Designing a minibinder against signal peptidase I

The target is signal peptidase I from Bacillales, an enzyme that cuts signal peptides from exported proteins. The site combines a largely hydrophobic face of strands and helix with exposed backbone and a rim of charged side chains.

The target sequence, which may be one domain of the protein, is: MSNVNPLGSSIKSILAKKGWVDIPASGVSMFPLIKEGDICRFVPLSAELDLKKGDVYLFQTEDGQLIGHRYYHSFLKNQILFHAFKGDSNVQFDPPLSPEQLIGKLISIKKKRSVLKTGGRVTRIWTRFILSFPTVPVYCKKGFYYWRRLKEIASRKGQSNGSH

The starting binder, 72 residues long, is: MSFEERLRRNRSPAEAWPFLNREARREARERGAPVPPPEQGFGSAAGMTPEQVRRLVAALEALNDESERAEQ

Structure prediction before any mutation:
Amino acid sequence: MSNVNPLGSSIKSILAKKGWVDIPASGVSMFPLIKEGDICRFVPLSAELDLKKGDVYLFQTEDGQLIGHRYYHSFLKNQILFHAFKGDSNVQFDPPLSPEQLIGKLISIKKKRSVLKTGGRVTRIWTRFILSFPTVPVYCKKGFYYWRRLKEIASRKGQSNGSH
Amino acid sequence: MSFEERLRRNRSPAEAWPFLNREARREARERGAPVPPPEQGFGSAAGMTPEQVRRLVAALEALNDESERAEQ
Repeated sequence: MSNVNPLGSSIKSILAKKGWVDIPASGVSMFPLIKEGDICRFVPLSAELDLKKGDVYLFQTEDGQLIGHRYYHSFLKNQILFHAFKGDSNVQFDPPLSPEQLIGKLISIKKKRSVLKTGGRVTRIWTRFILSFPTVPVYCKKGFYYWRRLKEIASRKGQSNGSH
Repeated sequence: MSFEERLRRNRSPAEAWPFLNREARREARERGAPVPPPEQGFGSAAGMTPEQVRRLVAALEALNDESERAEQ
């Protein structure tokens, strides 16, 4: 019996039956490519299990969370194969990922008014940029939330000053 | 009809998935169960009851049926 997340097992079943699965995204670790509420489409892994640097994969963590992060490279640790993944706006790499934790590959992101395909020109250019400058999304996220925080504070101060 | 069934009936599948995830995480915290910090995530079974997991799966299946119909 595996320690597989039951939610991950259900997603694998949908993938086997339909060939794809749509899942609403949450969190901010792939900011700005993936934002909260975007509907991400995943497909089964290739039979050859050859991961491509810069592609985004769905995997399950040991504590049962389903995560979609970018693949960078593979390595051996004590003769065991692991994969290195990182969220675009995270500073640190994820813990080493074993192959059985992989669930699917991201192929599209449905946004409010558009759909980004991972094979599309815009997405490929973005991926090349991120691989060359991996710290940029980290600072973009920090700047974006800092600006939102200042705007929130200014709104509260304006309301307080106006209540005289 | 149960409160939970009424609630599900009044939510689209795309809204039900994140709602159920948030409620299950809140309930797990209230029980003192470990709940990992959010990441770029697509759901979690950590600290959830089997019933909560079944509801998540049902919501996901409903979303995917809706997507399939919209593409036909």

However believable, the structures and binding effects here are computed, not measured. Each variant is made from the parent sequence, the best design up to that point. Edits are always in the binder, and target residues are identified as such.

What do Pro38→Asn, Gln40→Leu, Gly41→Asn and Phe42→Asp do in the binder's loop? They are predicted to diminish binding and are dropped. Phe42 sits in a hydrophobic pocket that includes target Ile23, Ala25 and Leu58, and its backbone bonds to target Leu66. Asp42 loses these contacts, while Leu40 shifts onto target Ala25 and Gly68, Asn41 meets target Leu66, and Asn38 stays peripheral. A carboxylate probably suits the pocket poorly, though its effect is not isolated.

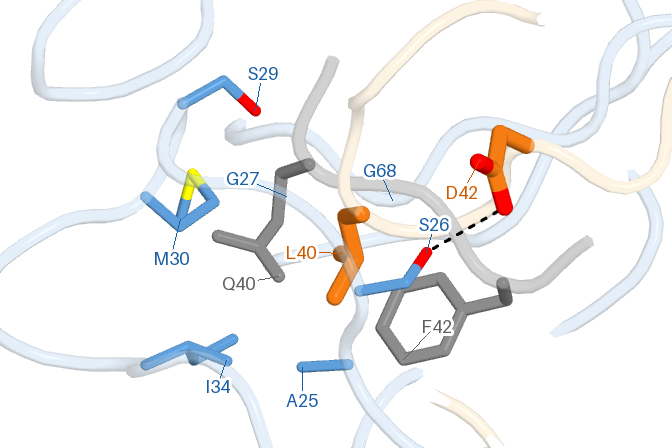
Gln40→Leu and Phe42→Asp near target Ala25, Ser26 and Gly68, with old side chains gray, new ones orange and target residues blue. Here and below, any dashes link polar atoms that lie close in one sampled model; a bond that most other predictions lack is treated as absent in the text.

How do Gly41→Tyr and Leu60→Arg fare? Predicted binding is greatly diminished, so the parent sequence stays. Gly41 normally bonds to the backbone of target Ser26, and Leu60, in the third helix, rests against target Ile11, Ile14 and Ile23. The variant cannot be placed reliably, but crowding the loop and putting a charge among isoleucines are both plausible costs.

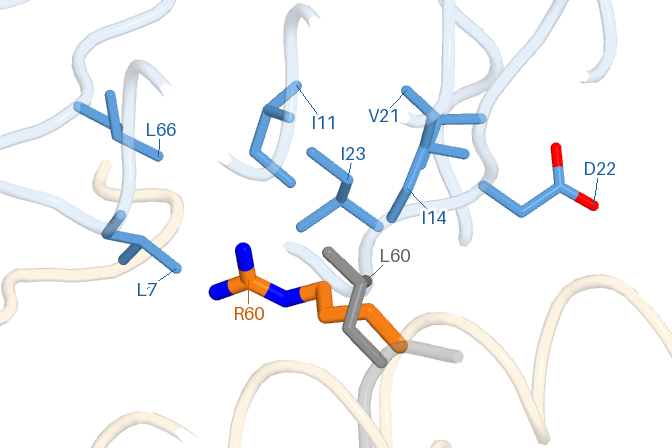
Leu60→Arg with target Ile11, Ile14 and Ile23.

What about Gly43→Gln with Glu71→Lys? This pair is predicted to diminish binding sharply and is discarded. Gln43 keeps the backbone bond to target Leu66 and adds contact with target Leu7, but neighboring loop hydrogen bonds rearrange. In the third helix, Lys71 replaces a salt bridge to target Arg41 with a like charge. Loop distortion, repulsion or both may be responsible.

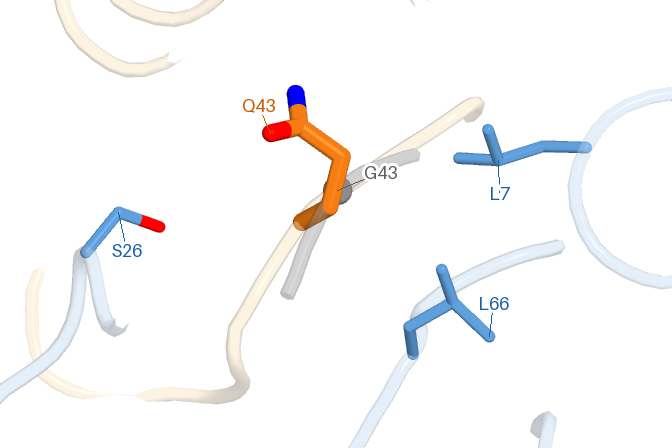
Gly43→Gln with target Leu7, Ser26 and Leu66.

What follows from Phe42→Arg, Leu60→Ile, Asn64→Phe and Ser67→Glu? Together they are expected to diminish binding severely, and none is kept. No dependable bound structure emerges, so the new contacts are unknown. Arginine may be ill suited to the hydrophobic pocket, and glutamate may repel target Asp22, to which Ser67 hydrogen bonds.

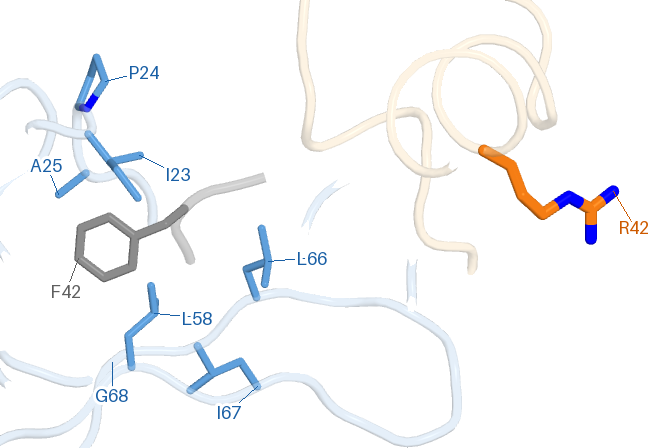
Phe42→Arg, laid onto the earlier design's pose, with target Ile23, Ala25 and Leu58.

How does the binder respond to Pro18→Tyr and Ser67→Arg? These edits are predicted to boost binding, and both enter the parent sequence. In the second helix, Pro18 touches target Pro24; tyrosine keeps that contact and adds hydrogen bonds to the backbone of target Ala25 and Gly37. Arg67 turns serine's hydrogen bond with target Asp22 into a salt bridge, although it lies near the positive target Arg41. Either edit could supply the gain.

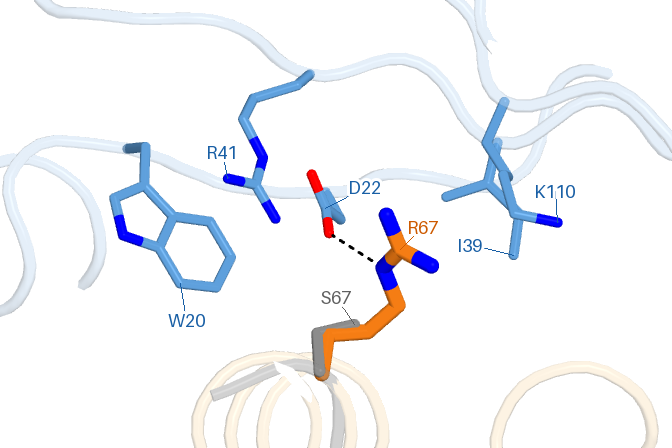
Ser67→Arg with target Trp20, Asp22 and Arg41.

What comes of the loop edits Glu39→Asp and Ala45→Ser? They boost predicted binding and are carried forward. Both old side chains only graze the target. The shorter Asp39 hydrogen bonds to target Ser26, and Ser45 bonds to the backbone of target Gly64 while touching target Pro6. Small polar residues seem to fasten both ends of this stretch.

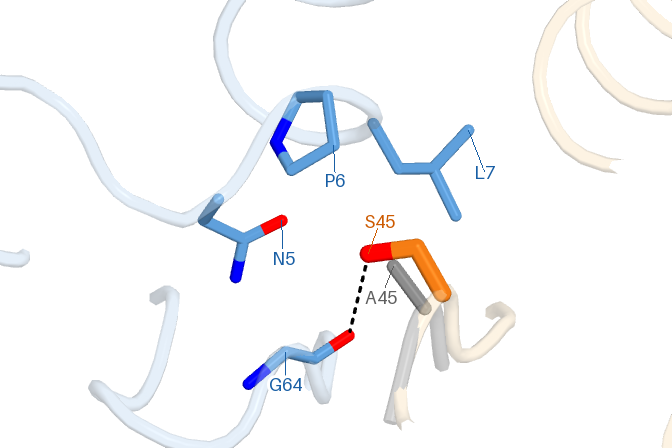
Ala45→Ser with target Pro6 and Gly64.

What if the third helix takes Val57→Tyr and Asn64→Thr? Binding is predicted to diminish, leaving the parent sequence unchanged. Tyr57 keeps contact with target Ser10 and reaches target Ile14, which binder Leu60 stops touching. Thr64 retains the bond to the backbone of target Asp22 but trades packing against target Lys18, Val21 and Asp22 for Trp20. The new contacts apparently do not repay those displaced.

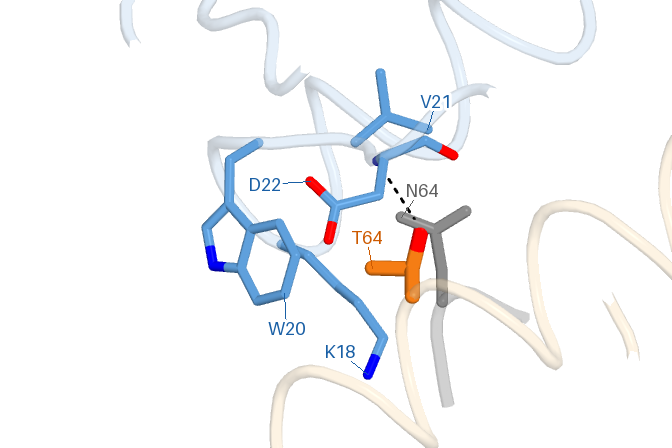
Asn64→Thr with target Lys18, Trp20, Val21 and Asp22.

What is the effect of Ala33→Val and Gln40→Asp? Predicted binding stays about level, and the variant is set aside. Loop position 33 has no lasting target contact either way. Unlike the loosely placed glutamine, Asp40 hydrogen bonds to target Ser29 and the backbone of target Val28, but binder Asp39 loses its bond to target Ser26. The changes may cancel.

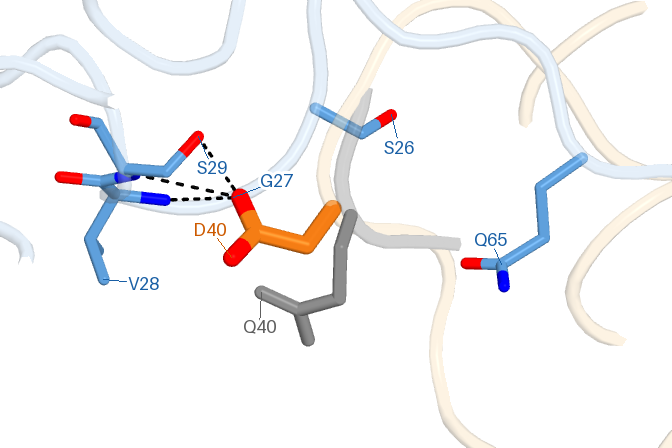
Gln40→Asp with target Ser26, Val28 and Ser29.

And Gln40→Glu with Arg67→Gln? These leave expected binding essentially unchanged and are not adopted. Glu40 gains a bond to the backbone of target Val28. Gln67 gives up the salt bridge to target Asp22, but hydrogen bonds to target Lys110 and removes a like charge near target Arg41. This patch of mixed charges may accept either side chain.

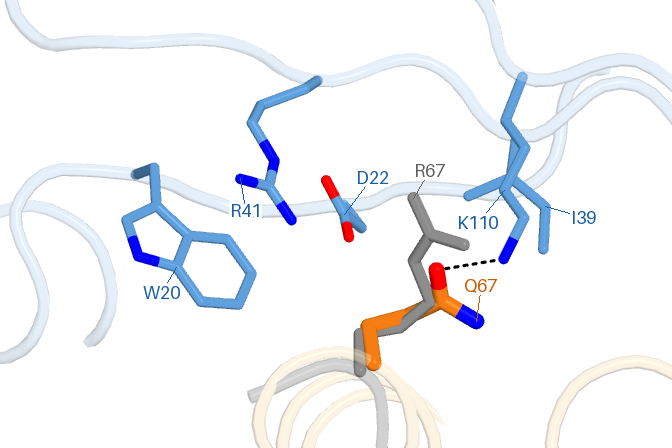
Arg67→Gln with target Asp22, Arg41 and Lys110.

What happens when Asn10→Gln and Asn21→Gln accompany Ala33→Val and Gln40→Asp? The combination is predicted to boost binding and becomes the parent sequence. Asp40 again bonds to target Val28 and Ser29 as binder Asp39 loses its bond to target Ser26. Since the edits at 33 and 40 are neutral as a pair, the difference points to the glutamines, in a loop and the second helix. Neither holds contact with the target, so the interface does not explain the gain.

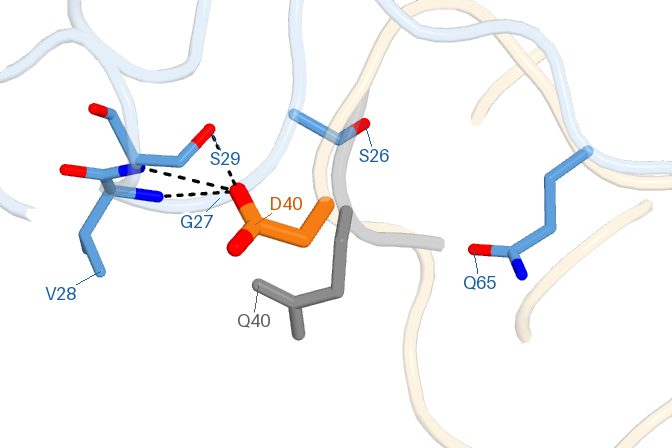
Gln40→Asp with target Gly27, Val28 and Ser29.

Where do Tyr18→Ala and Ser45→Ala lead? They diminish computed binding and are rejected. Ala18 loses tyrosine's packing and its bonds to target Ala25 and Gly37. Ala45 touches target Leu7 but no longer bonds to target Gly64. Both edits remove a hydroxyl, suggesting that at least one of these links to the target backbone matters.

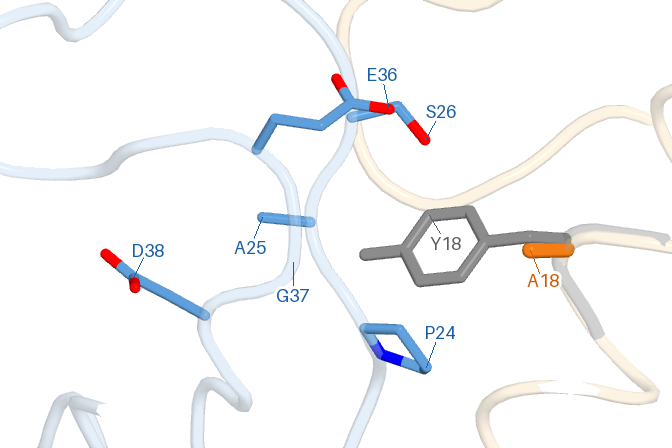
Tyr18→Ala with target Pro24, Ala25 and Gly37.

How do Ser44→Glu and Glu68→Ala compare with the parent sequence? They are predicted to diminish binding, so neither stays. Glu44 lies against target Gln65 just as serine does, but neighboring Ser45 loses its bonds to target Gly64. Ala68 still touches target Trp20 while forfeiting the salt bridge to target Lys18. Either loss could account for the result.

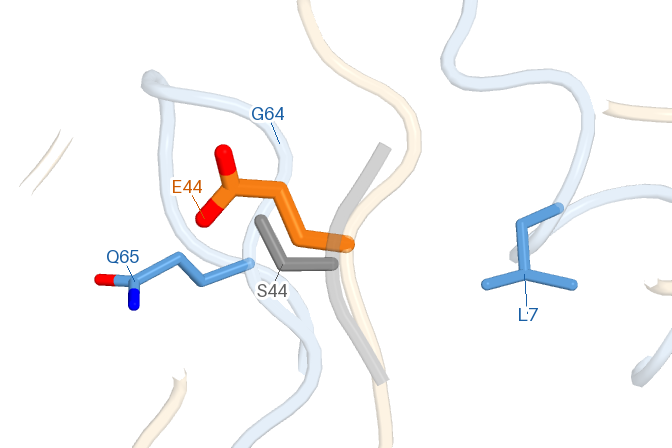
Ser44→Glu with target Gly64 and Gln65.

What does pairing Tyr18→Asp with Leu60→Phe do? It greatly diminishes modelled binding and is not retained. Asp18 keeps none of tyrosine's contacts. Phe60 still meets the target's isoleucines and adds target Val21, yet binder Trp17 parts from target Ile23. The larger ring may disturb nearby packing, compounding the loss at 18.

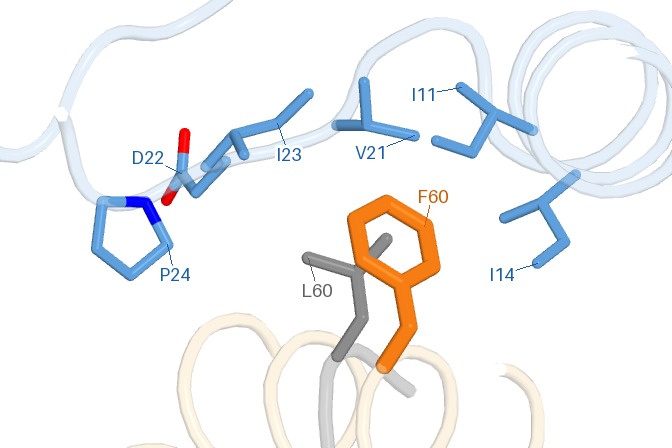
Leu60→Phe with target Ile11, Ile14, Val21 and Ile23.

What if Tyr18→Pro and Ser45→Ala restore the starting residues? Expected binding diminishes, and the parent sequence stands. Pro18 makes no stable contact here, and Ala45 merely brushes target Gly64 instead of bonding to it. The lost hydrogen bonds are again a likely cause, though the two positions cannot be separated.

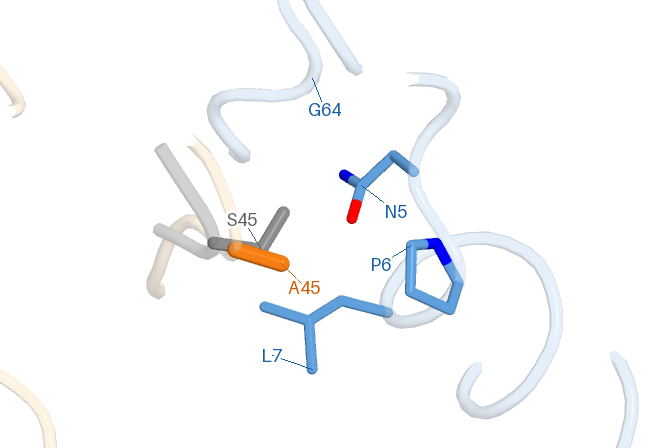
Ser45→Ala with target Pro6, Leu7 and Gly64.

How do Asp40→Asn, Phe42→Leu, Leu60→Tyr and Arg67→Leu act together? They are predicted to diminish binding steeply and are all dropped. Asn40 loses the bonds to target Val28 and Ser29, and the smaller Leu42 no longer reaches target Ile34, Cys40 or Leu58. Tyr60 adds a bond to the backbone of target Asp22, while Leu67 loses the salt bridge to that residue. An underfilled pocket is probably one of several costs.

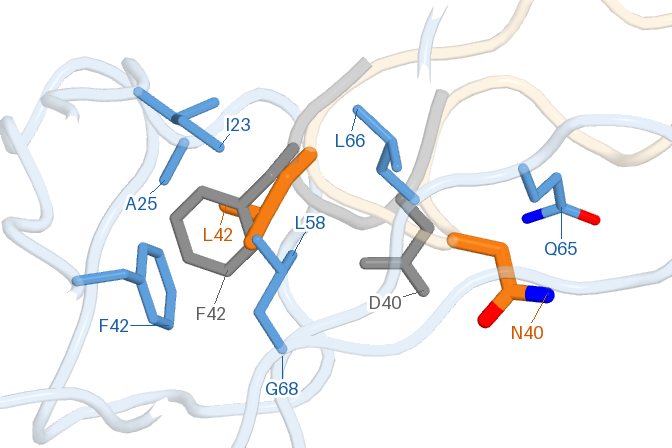
Phe42→Leu and Asp40→Asn with target Ile23, Leu58 and Gln65.

What results from Phe42→Tyr and Leu60→Phe? Predicted binding is strongly diminished, and the parent sequence is kept. Tyr42 occupies much the same pocket but loses target Ile34 and brings a hydroxyl into nonpolar surroundings. Phe60 again adds target Val21. Binder Trp17 loses target Ile23, as in every variant with a ring at 60, which suggests crowding without clearing the tyrosine.

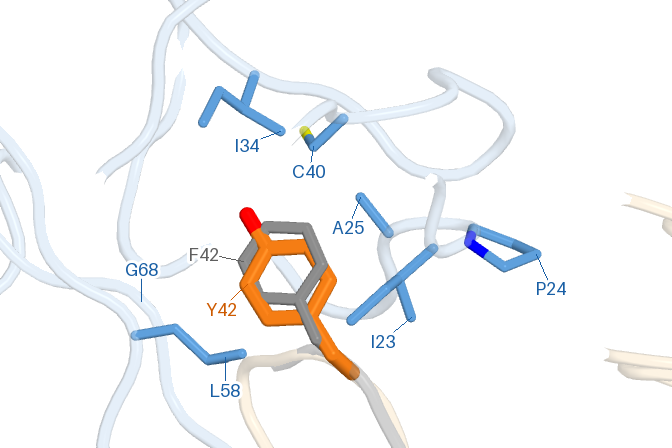
Phe42→Tyr with target Ile23, Ile34, Cys40 and Leu58.

What about Ser44→Asn with Glu71→Tyr? Binding is predicted to hold roughly steady, and the edits are not taken up. Asn44 loosens the contact with target Gln65, and Tyr71 gives up the salt bridge to target Arg41, while binder Asp39 regains its bond to target Ser26. That salt bridge may be dispensable, or its loss may be offset.

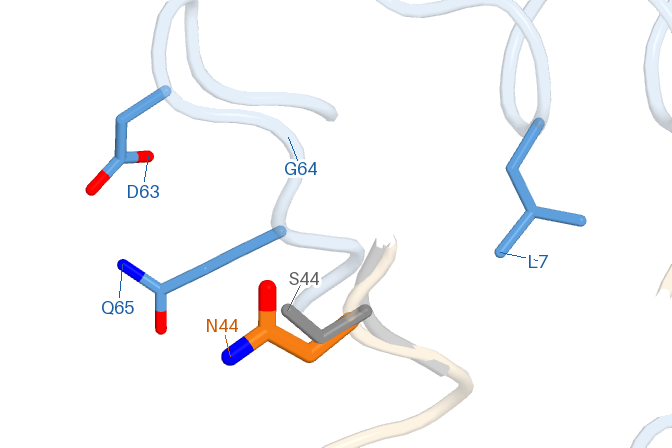
Ser44→Asn with target Asp63, Gly64 and Gln65.

The best design overall carries Asn10→Gln, Pro18→Tyr, Asn21→Gln, Ala33→Val, Glu39→Asp, Gln40→Asp, Ala45→Ser and Ser67→Arg. Together they are predicted to boost binding greatly over the start, with a confidently modelled interface.

Its sequence is: MSFEERLRRQRSPAEAWYFLQREARREARERGVPVPPPDDGFGSSAGMTPEQVRRLVAALEALNDERERAEQ

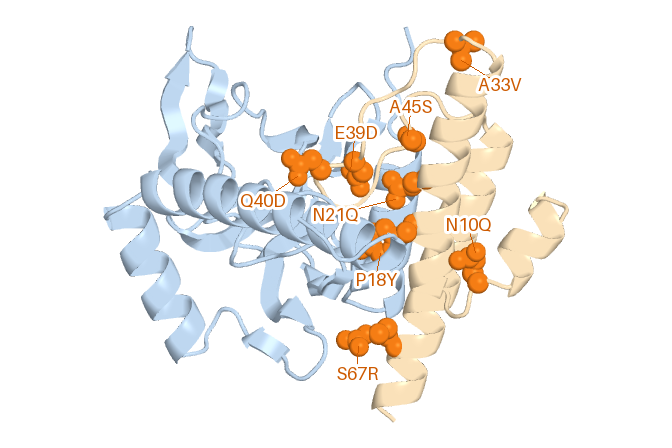
The final complex, with the target pale blue, the binder pale orange and side chains that differ from the start as orange spheres.

For this target, the predictions favor a binder with phenylalanine at 42 in the hydrophobic pocket, flanked by glycines that pair with the target backbone, and leucine at 60 against the isoleucines. Around that core they favor Trp17 for packing and side chains that hydrogen bond to exposed backbone: Tyr18, Ser45 and Asn64. At the rim they favor Glu68 opposite target Lys18, and arginine or perhaps glutamine at 67 beside target Asp22.

Because the edits come in groups, these preferences are inferences. The predictions argue against charge or altered shape at 42 and 60, larger residues at 41 and 43, stripping the hydroxyls from 18 and 45, and a positive charge at 71 facing target Arg41.